Side-chain substitutions in a minibinder against a CoA-binding protein

The target was a CoA-binding protein from Bacteroidota, or possibly one domain of it: MKSTLVFGASLKPHRISHQVVKKLRSRQINTSAFGVEEGHIDGVQVITNLNNLQSVHTISLYISPPNQPEYFDQILSLNPNRVIFNPGTENPEFYKLLRAKDIEVEIACTLTMLALDLY

The starting design was a 90-residue minibinder: MSKEEKLRSIARKAENFFDLFYELVEIFPEGIRESRRRRRRRFRRGEINREEFEEEEEEDERDERNFRKFLRPMLAEKEYDIRKMLRRVQ

Here is the predicted structure of the unmutated complex.
């Protein structure tokens, strides 16, 4: 089971990162959510602080490249098996850091992967 | 995997994809409409000022632009790919 952190989760239902949390839960995947505003999405708590986060297999990234550098060290220290760069989040500088630690970089839409059983 | 098993797998993936596609294209316009209704109500009640009203409108415009630019065309492309898979197995 590929436990997943949605990095950049939104409480707004029309945002893709919100729908990703819902879809992961409908697939019974262990799901954590980190974002700028605390709340809940289908029983998943959206947290604003990563200090107590359990280890995860996958990070699904929904933050834009200019906002990513402040999180490089935290994401690397979580040491996931892979980081998925969803559309609009692609960042070759971050790929280099992840690949240097043998973290898989996947450039894909998480919702599509879930819908097509490619996750 | 037998041909029958392959057909069932493709059909399931196609159903999942169509469900996702229809959910997203219905959810997004309703979310924007609700955001606009709530903003007008809050402005009428004096809960936000003109500057806050305009800032929230700009946020909604960005969300609409992002949806149109990235999500909807990508979902349509995946729909096309699934239809190609179905054609291969008739």
């Amino acid at each position: 089971m590929k436990s997943t952190l949605v990095f950049g989760a939104s409480l707004k239902p029309h945002r893709i990162s919100h729908q990703v949390v819902k879809k992961l839960r409908s697939r019974q995947i262990n799901t954590s959510a980190f974002g700028v505003e605390e709340g809940h999405i289908d029983g998943v708590q959206v947290i604003t602080n990563l200090n107590n986060l359990q280890s995860v297999h996958t990070i699904s990234l929904y933050i834009s490249p200019p906002n990513q550098p402040e999180y490089f060290d935290q994401i690397l220290s979580l040491n996931p098996n892979r980081v998925i760069f969803n559309p609009g989040t692609e960042n070759p500088e971050f790929y280099k850091l992840l690949r240097a630690k043998d973290i898989e970089v996947e450039i894909a839409c998480t919702l599509t992967m879930l819908a097509l059983d490619l996750y | 995997m037998s041909k029958e098993e392959k057909l069932r797998s493709i059909a399931r993936k196609a159903e999942n994809f169509f469900d996702l596609f229809y959910e997203l294209v219905e959810i997004f316009p309703e979310g924007i409409r609700e955001s606009r209704r709530r903003r007008r109500r809050r402005f009428r009640r004096g809960e936000i000022n003109r500057e806050e009203f305009e800032e929230e409108e700009e946020e909604d415009e960005r969300d609409e632009r992002n949806f149109r630019k990235f999500l909807r065309p990508m979902l349509a492309e995946k729909e096309y790919d699934i239809r190609k898979m179905l054609r291969r197995v008739q």

The site on the target included a loop bearing K12, P13, H14 and R15, the helical residues I16 and Q19, a loop at P87 and G88, and a stretch from C109 to D117. The binder addressed it with two helices, combining nonpolar contacts with salt bridges to target K12, R15 and D117. All structures and binding effects described here were computed, and would need confirmation by experiment.

The first candidate carried E64→M, in the binder's second helix, and was judged a loss for predicted binding. E64 had made no lasting contact with the target, yet with methionine the complex could not be modelled reliably. The contacts did not explain this, and the starting design remained the running best.

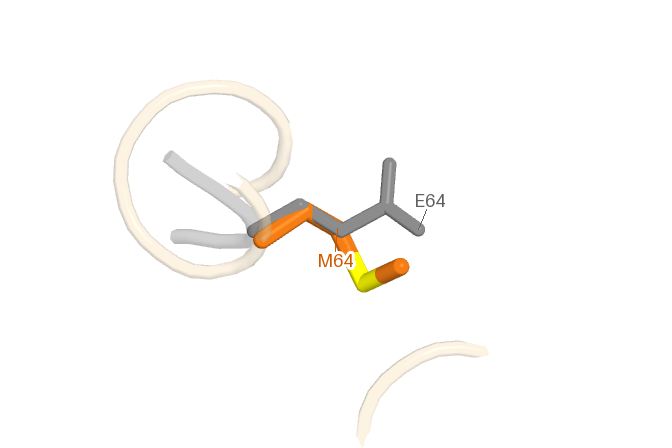
E64→M, with no target residue near enough to draw; close-ups show the old side chain in gray, the new in orange and target residues in blue. Here and below, any dashes link polar atoms that lie close in one sampled model; a bond that most other predictions lack is treated as absent in the text.

The binder was next altered by L71→V, also in the second helix, and its predicted grip stayed about as it was. Leucine had rested against target I16, whereas the shorter valine found no steady partner, and binder I82 also lost contact with target L116. These contacts seemed dispensable here, but the substitution was not kept.

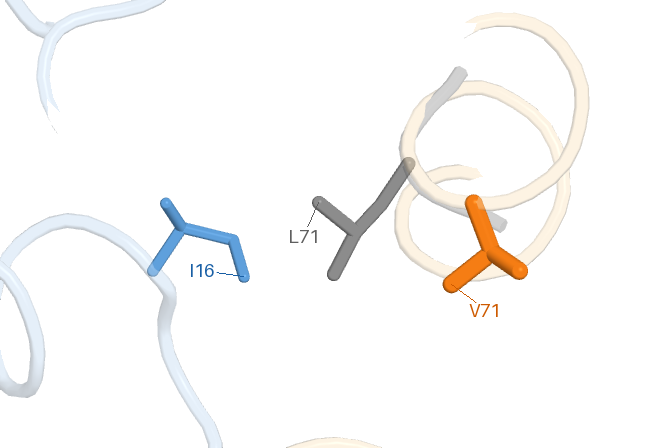
L71→V beside target I16.

For F28→W, in the first helix, predicted affinity declined from the running best. Phenylalanine had lain against target H14, and the tryptophan variant had no dependable placement. The larger indole may have fitted poorly in the space the phenyl ring had occupied.

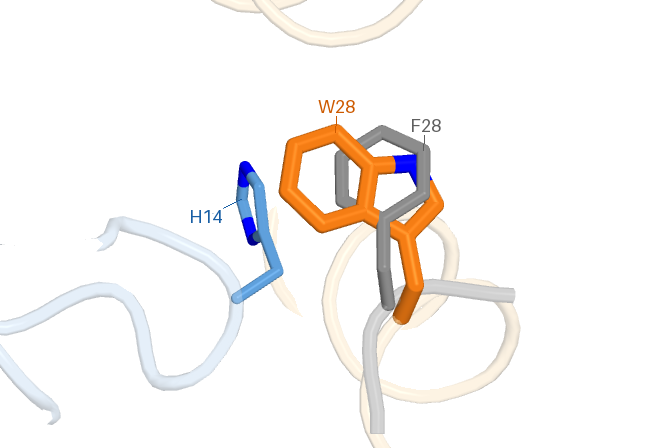
F28→W beside target H14.

The L20→E variant looked, by prediction, like a worse binder than the running best. L20, in the first helix, had made a nonpolar contact with target L111, and with glutamate the binding mode became uncertain. A carboxylate is costly to strip of water, and a leucine neighbor would offer it nothing in return.

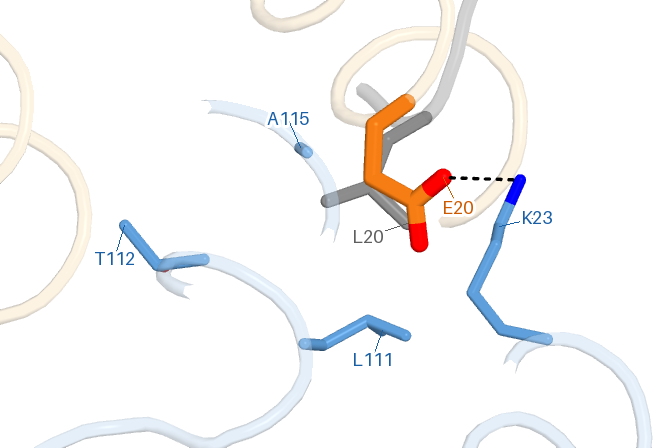
L20→E among target K23, L111, T112 and A115.

With G31→S, the binder was expected to hold the target more loosely. This first-helix glycine had only grazed target H14, and the serine variant yielded no trustworthy complex. Even a small side chain might have crowded the histidine.

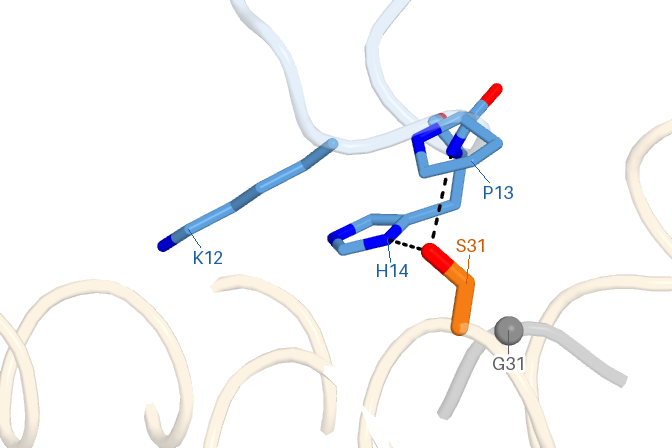
G31→S near target K12, P13 and H14.

At the same position, G31→A counted as a loss for predicted binding. Again, the slight contact with target H14 gave way to an uncertain placement. Alanine adds only a methyl group and generally favors helices, so serine's hydroxyl was unlikely to have been the whole difficulty.

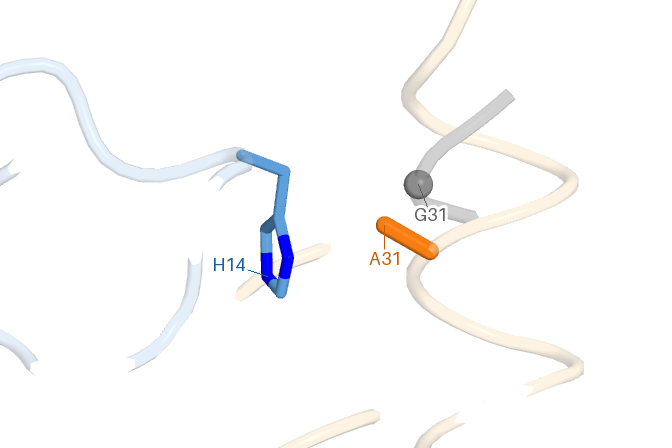
G31→A beside target H14.

The substitution G31→Q loosened the predicted grip. Glutamine offered reach and hydrogen-bonding groups, but no reliable arrangement against target H14 emerged. Taken together, these variants suggested that position 31 needed either the empty space or the backbone freedom that glycine provides.

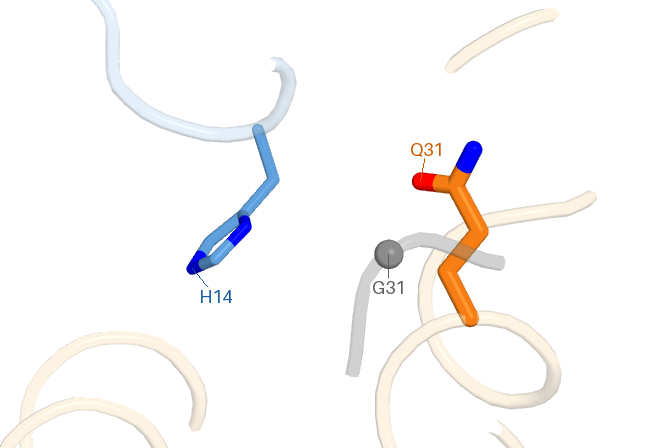
G31→Q beside target H14, with the variant laid onto the earlier design's pose.

The next candidate combined I27→V in the first helix with E59→F in the second, and predicted affinity fell below the running best. I27 had touched target H14, E59 had formed a salt bridge with target K12, and the variant could not be positioned with confidence. Phenylalanine cannot replace that charge pair, but neither substitution could be blamed individually.

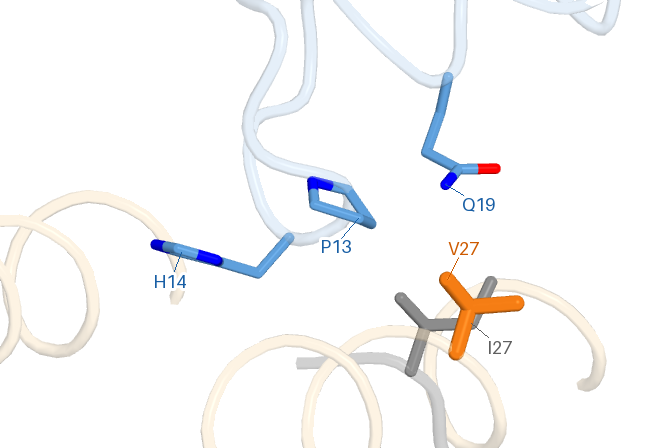
I27→V near target P13, H14 and Q19.

The F28→N variant was modelled as a poorer binder than the running best. A small polar amide replaced the ring that had met target H14, and the docking became unreliable. Since tryptophan had also fared badly, both the size and the nonpolar character of phenylalanine appeared to matter.

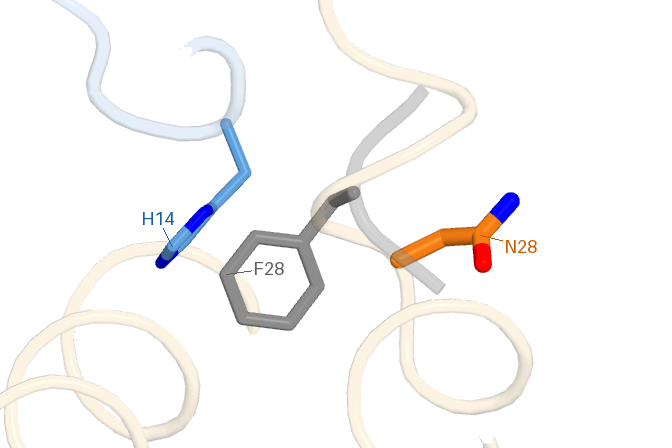
F28→N beside target H14, with the variant laid onto the earlier design's pose.

With D63→Y and M74→N together, both in the second helix, looser binding was predicted. D63 had hydrogen-bonded to target H14 and formed a salt bridge with R15, while M74 had nestled against target P87 and C109. No convincing complex remained. Losing the acid, the nonpolar side chain or both could have been responsible.

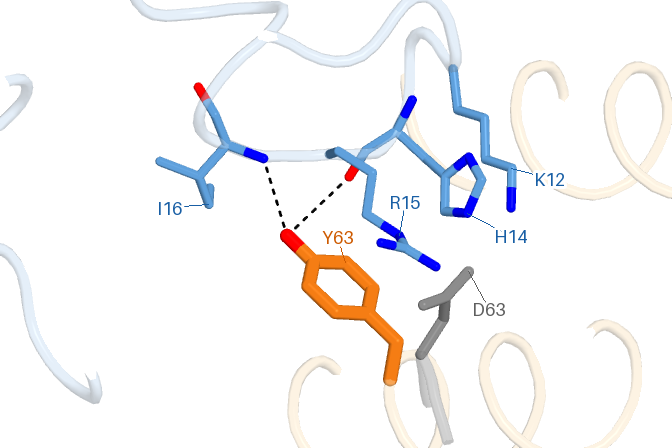
D63→Y among target K12, H14, R15 and I16.

The pairing of L20→M with E59→L amounted to a loss for predicted binding. The original residues had engaged target L111 and K12, respectively, and the variant's placement was uncertain. Methionine preserved nonpolar character, whereas leucine removed a charge. This cast suspicion on the loss of E59 without isolating its effect.

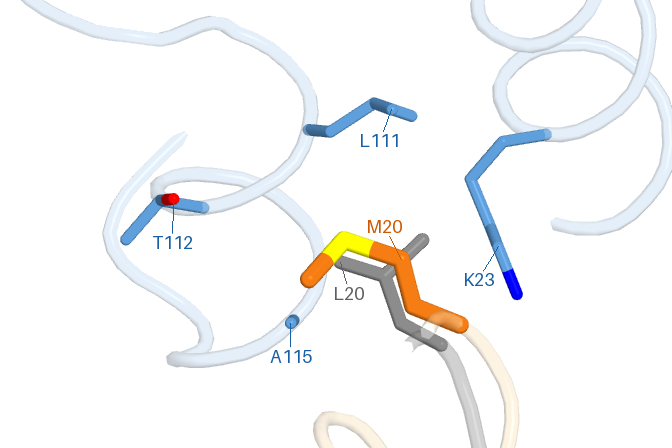
L20→M among target K23, L111, T112 and A115.

The binder was then altered by I27→K alone, and its predicted grip tightened greatly. Isoleucine had touched target H14, but lysine made no steady contact. Instead, the interface rearranged: binder D60 hydrogen-bonded to H14, N66 hydrogen-bonded to the backbone of target P87, and F70 settled against target G88. Binder F28 lost its contact with H14, D63 its hydrogen bond to H14, and L24 its contact with target Q19.

The benefit therefore seemed indirect. Lysine is comfortable in water, and may have let the helices seat differently around the histidine. This candidate became the running best.

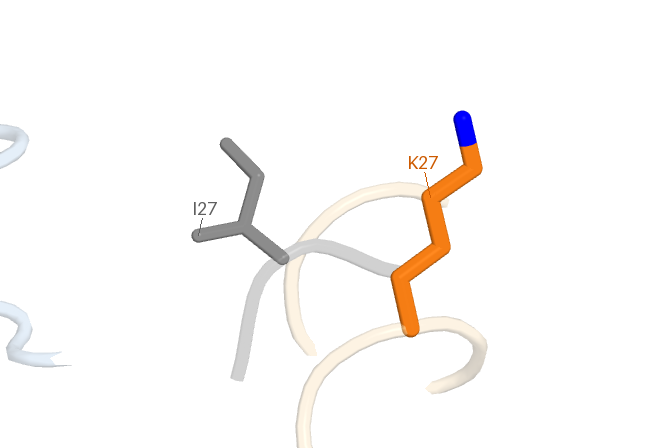
I27→K, with the old binder laid onto the new pose and no target residue near enough to draw.

For S35→Y, added to that design, predicted affinity improved on the running best. Serine, in the first helix, had already touched target H14. Tyrosine kept that contact, and binder M74 regained its contact with target P87. The broad ring probably covered the histidine more fully than serine could, and the substitution was carried forward.

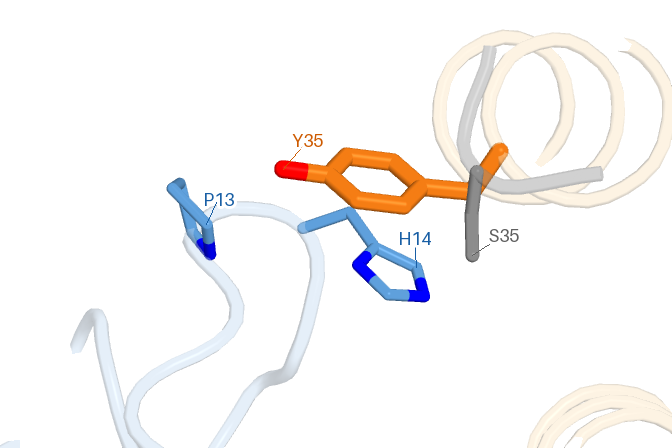
S35→Y beside target P13 and H14.

The E77→I variant looked like a far worse binder in the calculations. This second-helix glutamate had lacked a steady partner, and isoleucine merely brushed target C109 while the binder shifted on the site. Binder L24 gained contact with target I16, F28 moved from I16 to H14, and D63 paired with target K12. However, binder N16 left target A115, and the hydrogen bond from D60 to H14 disappeared. The new contacts apparently could not make up for the disturbed arrangement.

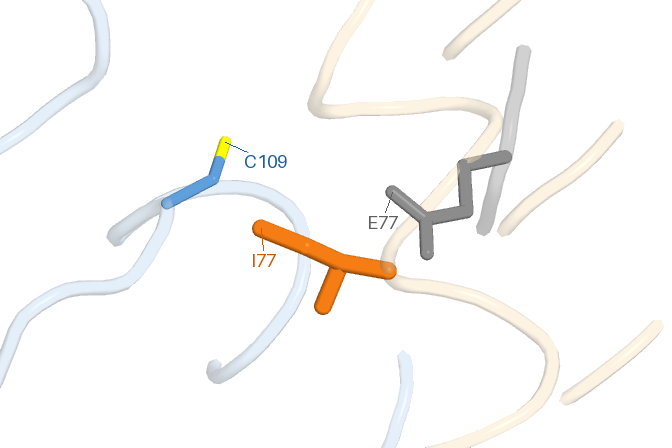
E77→I near target C109, with the old binder laid onto the new pose.

With D81→N, the binder was expected to hold the target about as well as the running best did. Neither side chain at this second-helix position engaged the target consistently, although binder M74 lost contact with target P87. The charge seemed to matter little, and aspartate was retained.

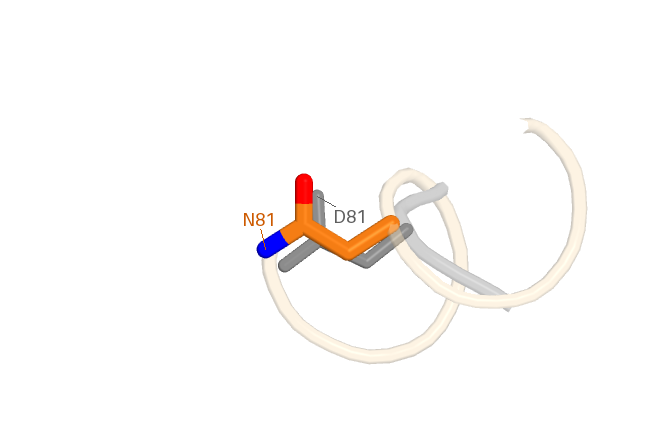
D81→N, with no target residue near enough to draw.

The substitution K13→L, in the first helix, proved a large loss for predicted binding. Both side chains lay against target L116 and D117, so the contacts alone did not account for it. One plausible reading was that lysine suited both neighbors, offering a hydrocarbon stem to the leucine and a positive charge near the aspartate, whereas leucine supplied only hydrocarbon.

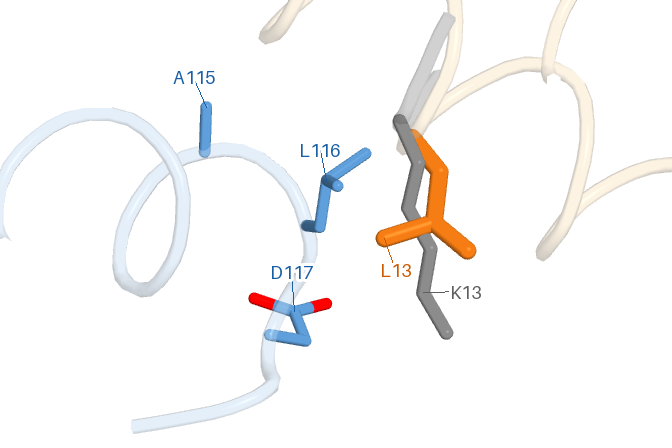
K13→L beside target A115, L116 and D117.

The second helix was then altered by D63→E and F70→Y together, and the predicted grip tightened. Glutamate preserved aspartate's close contact and salt bridge with target R15 and added a hydrogen bond to the backbone of target I16, plausibly through its extra methylene of reach. Tyrosine lay against target P87 and G88, as phenylalanine had. This candidate could not separate the two effects, and both substitutions entered the running best.

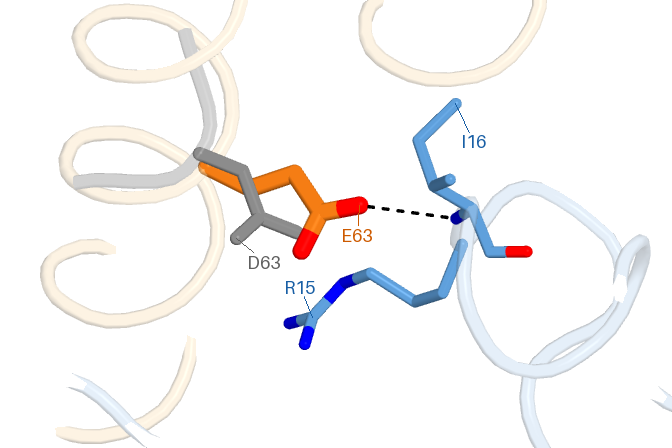
D63→E beside target R15 and I16.

For the reversion Y70→F, predicted affinity showed no real departure from the running best. Either ring covered target P87 and G88. Binder D60 gained close contact with target H14, while E63 lost its salt bridge with R15. The tyrosine hydroxyl thus appeared unnecessary, pointing to D63→E as the likelier source of the preceding gain. The running best kept Y70.

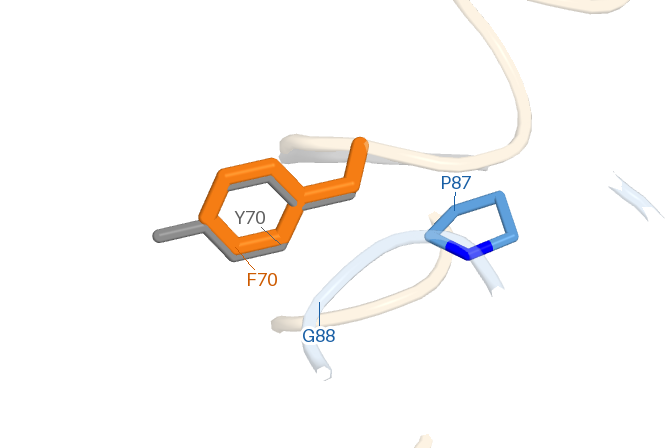
Y70→F beside target P87 and G88.

The best design overall carried I27→K, S35→Y, D63→E and F70→Y. It was predicted to bind far better than the starting design, with a confidently modelled interface.

Its sequence was: MSKEEKLRSIARKAENFFDLFYELVEKFPEGIREYRRRRRRRFRRGEINREEFEEEEEEDEREERNFRKYLRPMLAEKEYDIRKMLRRVQ

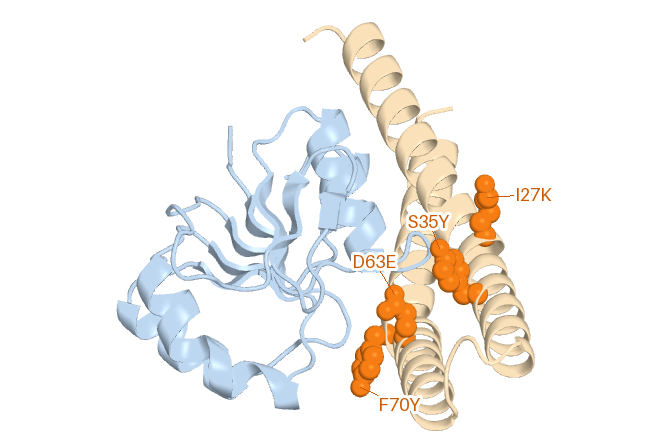
The final complex, with the target in pale blue, the binder in pale orange and the side chains that differ from the start as orange spheres.

The predictions favored a binder that surrounded the target's K12–I16 segment with acids and nonpolar surface. Binder E59 paired with target K12 and R15, D60 engaged H14 and R15, and the longer acid at 63 reached both R15 and the I16 backbone. Binder Y35 covered target P13 and H14, I32 adjoined H14, and F28 met I16. Lysine was preferred to isoleucine at 27, despite having no steady partner.

Elsewhere, the modelled interface placed an aromatic ring at 70, either phenylalanine or tyrosine, over target P87 and G88, with binder N66 bonding to the P87 backbone and M74 against P87 and C109. Binder L20 and L24 supplied nonpolar surface for target L111, while R12 and K13 provided positive charge beside target D117.

The predictions argued against adding a side chain at 31, tryptophan or asparagine at 28, an acid at 20 and leucine at 13. Removing the acid at 59 or 63 was also suspect, though tested only alongside other substitutions. Finally, they disfavored methionine at 64 and isoleucine at 77, where the original glutamates were preferred even without a steady contact with the target.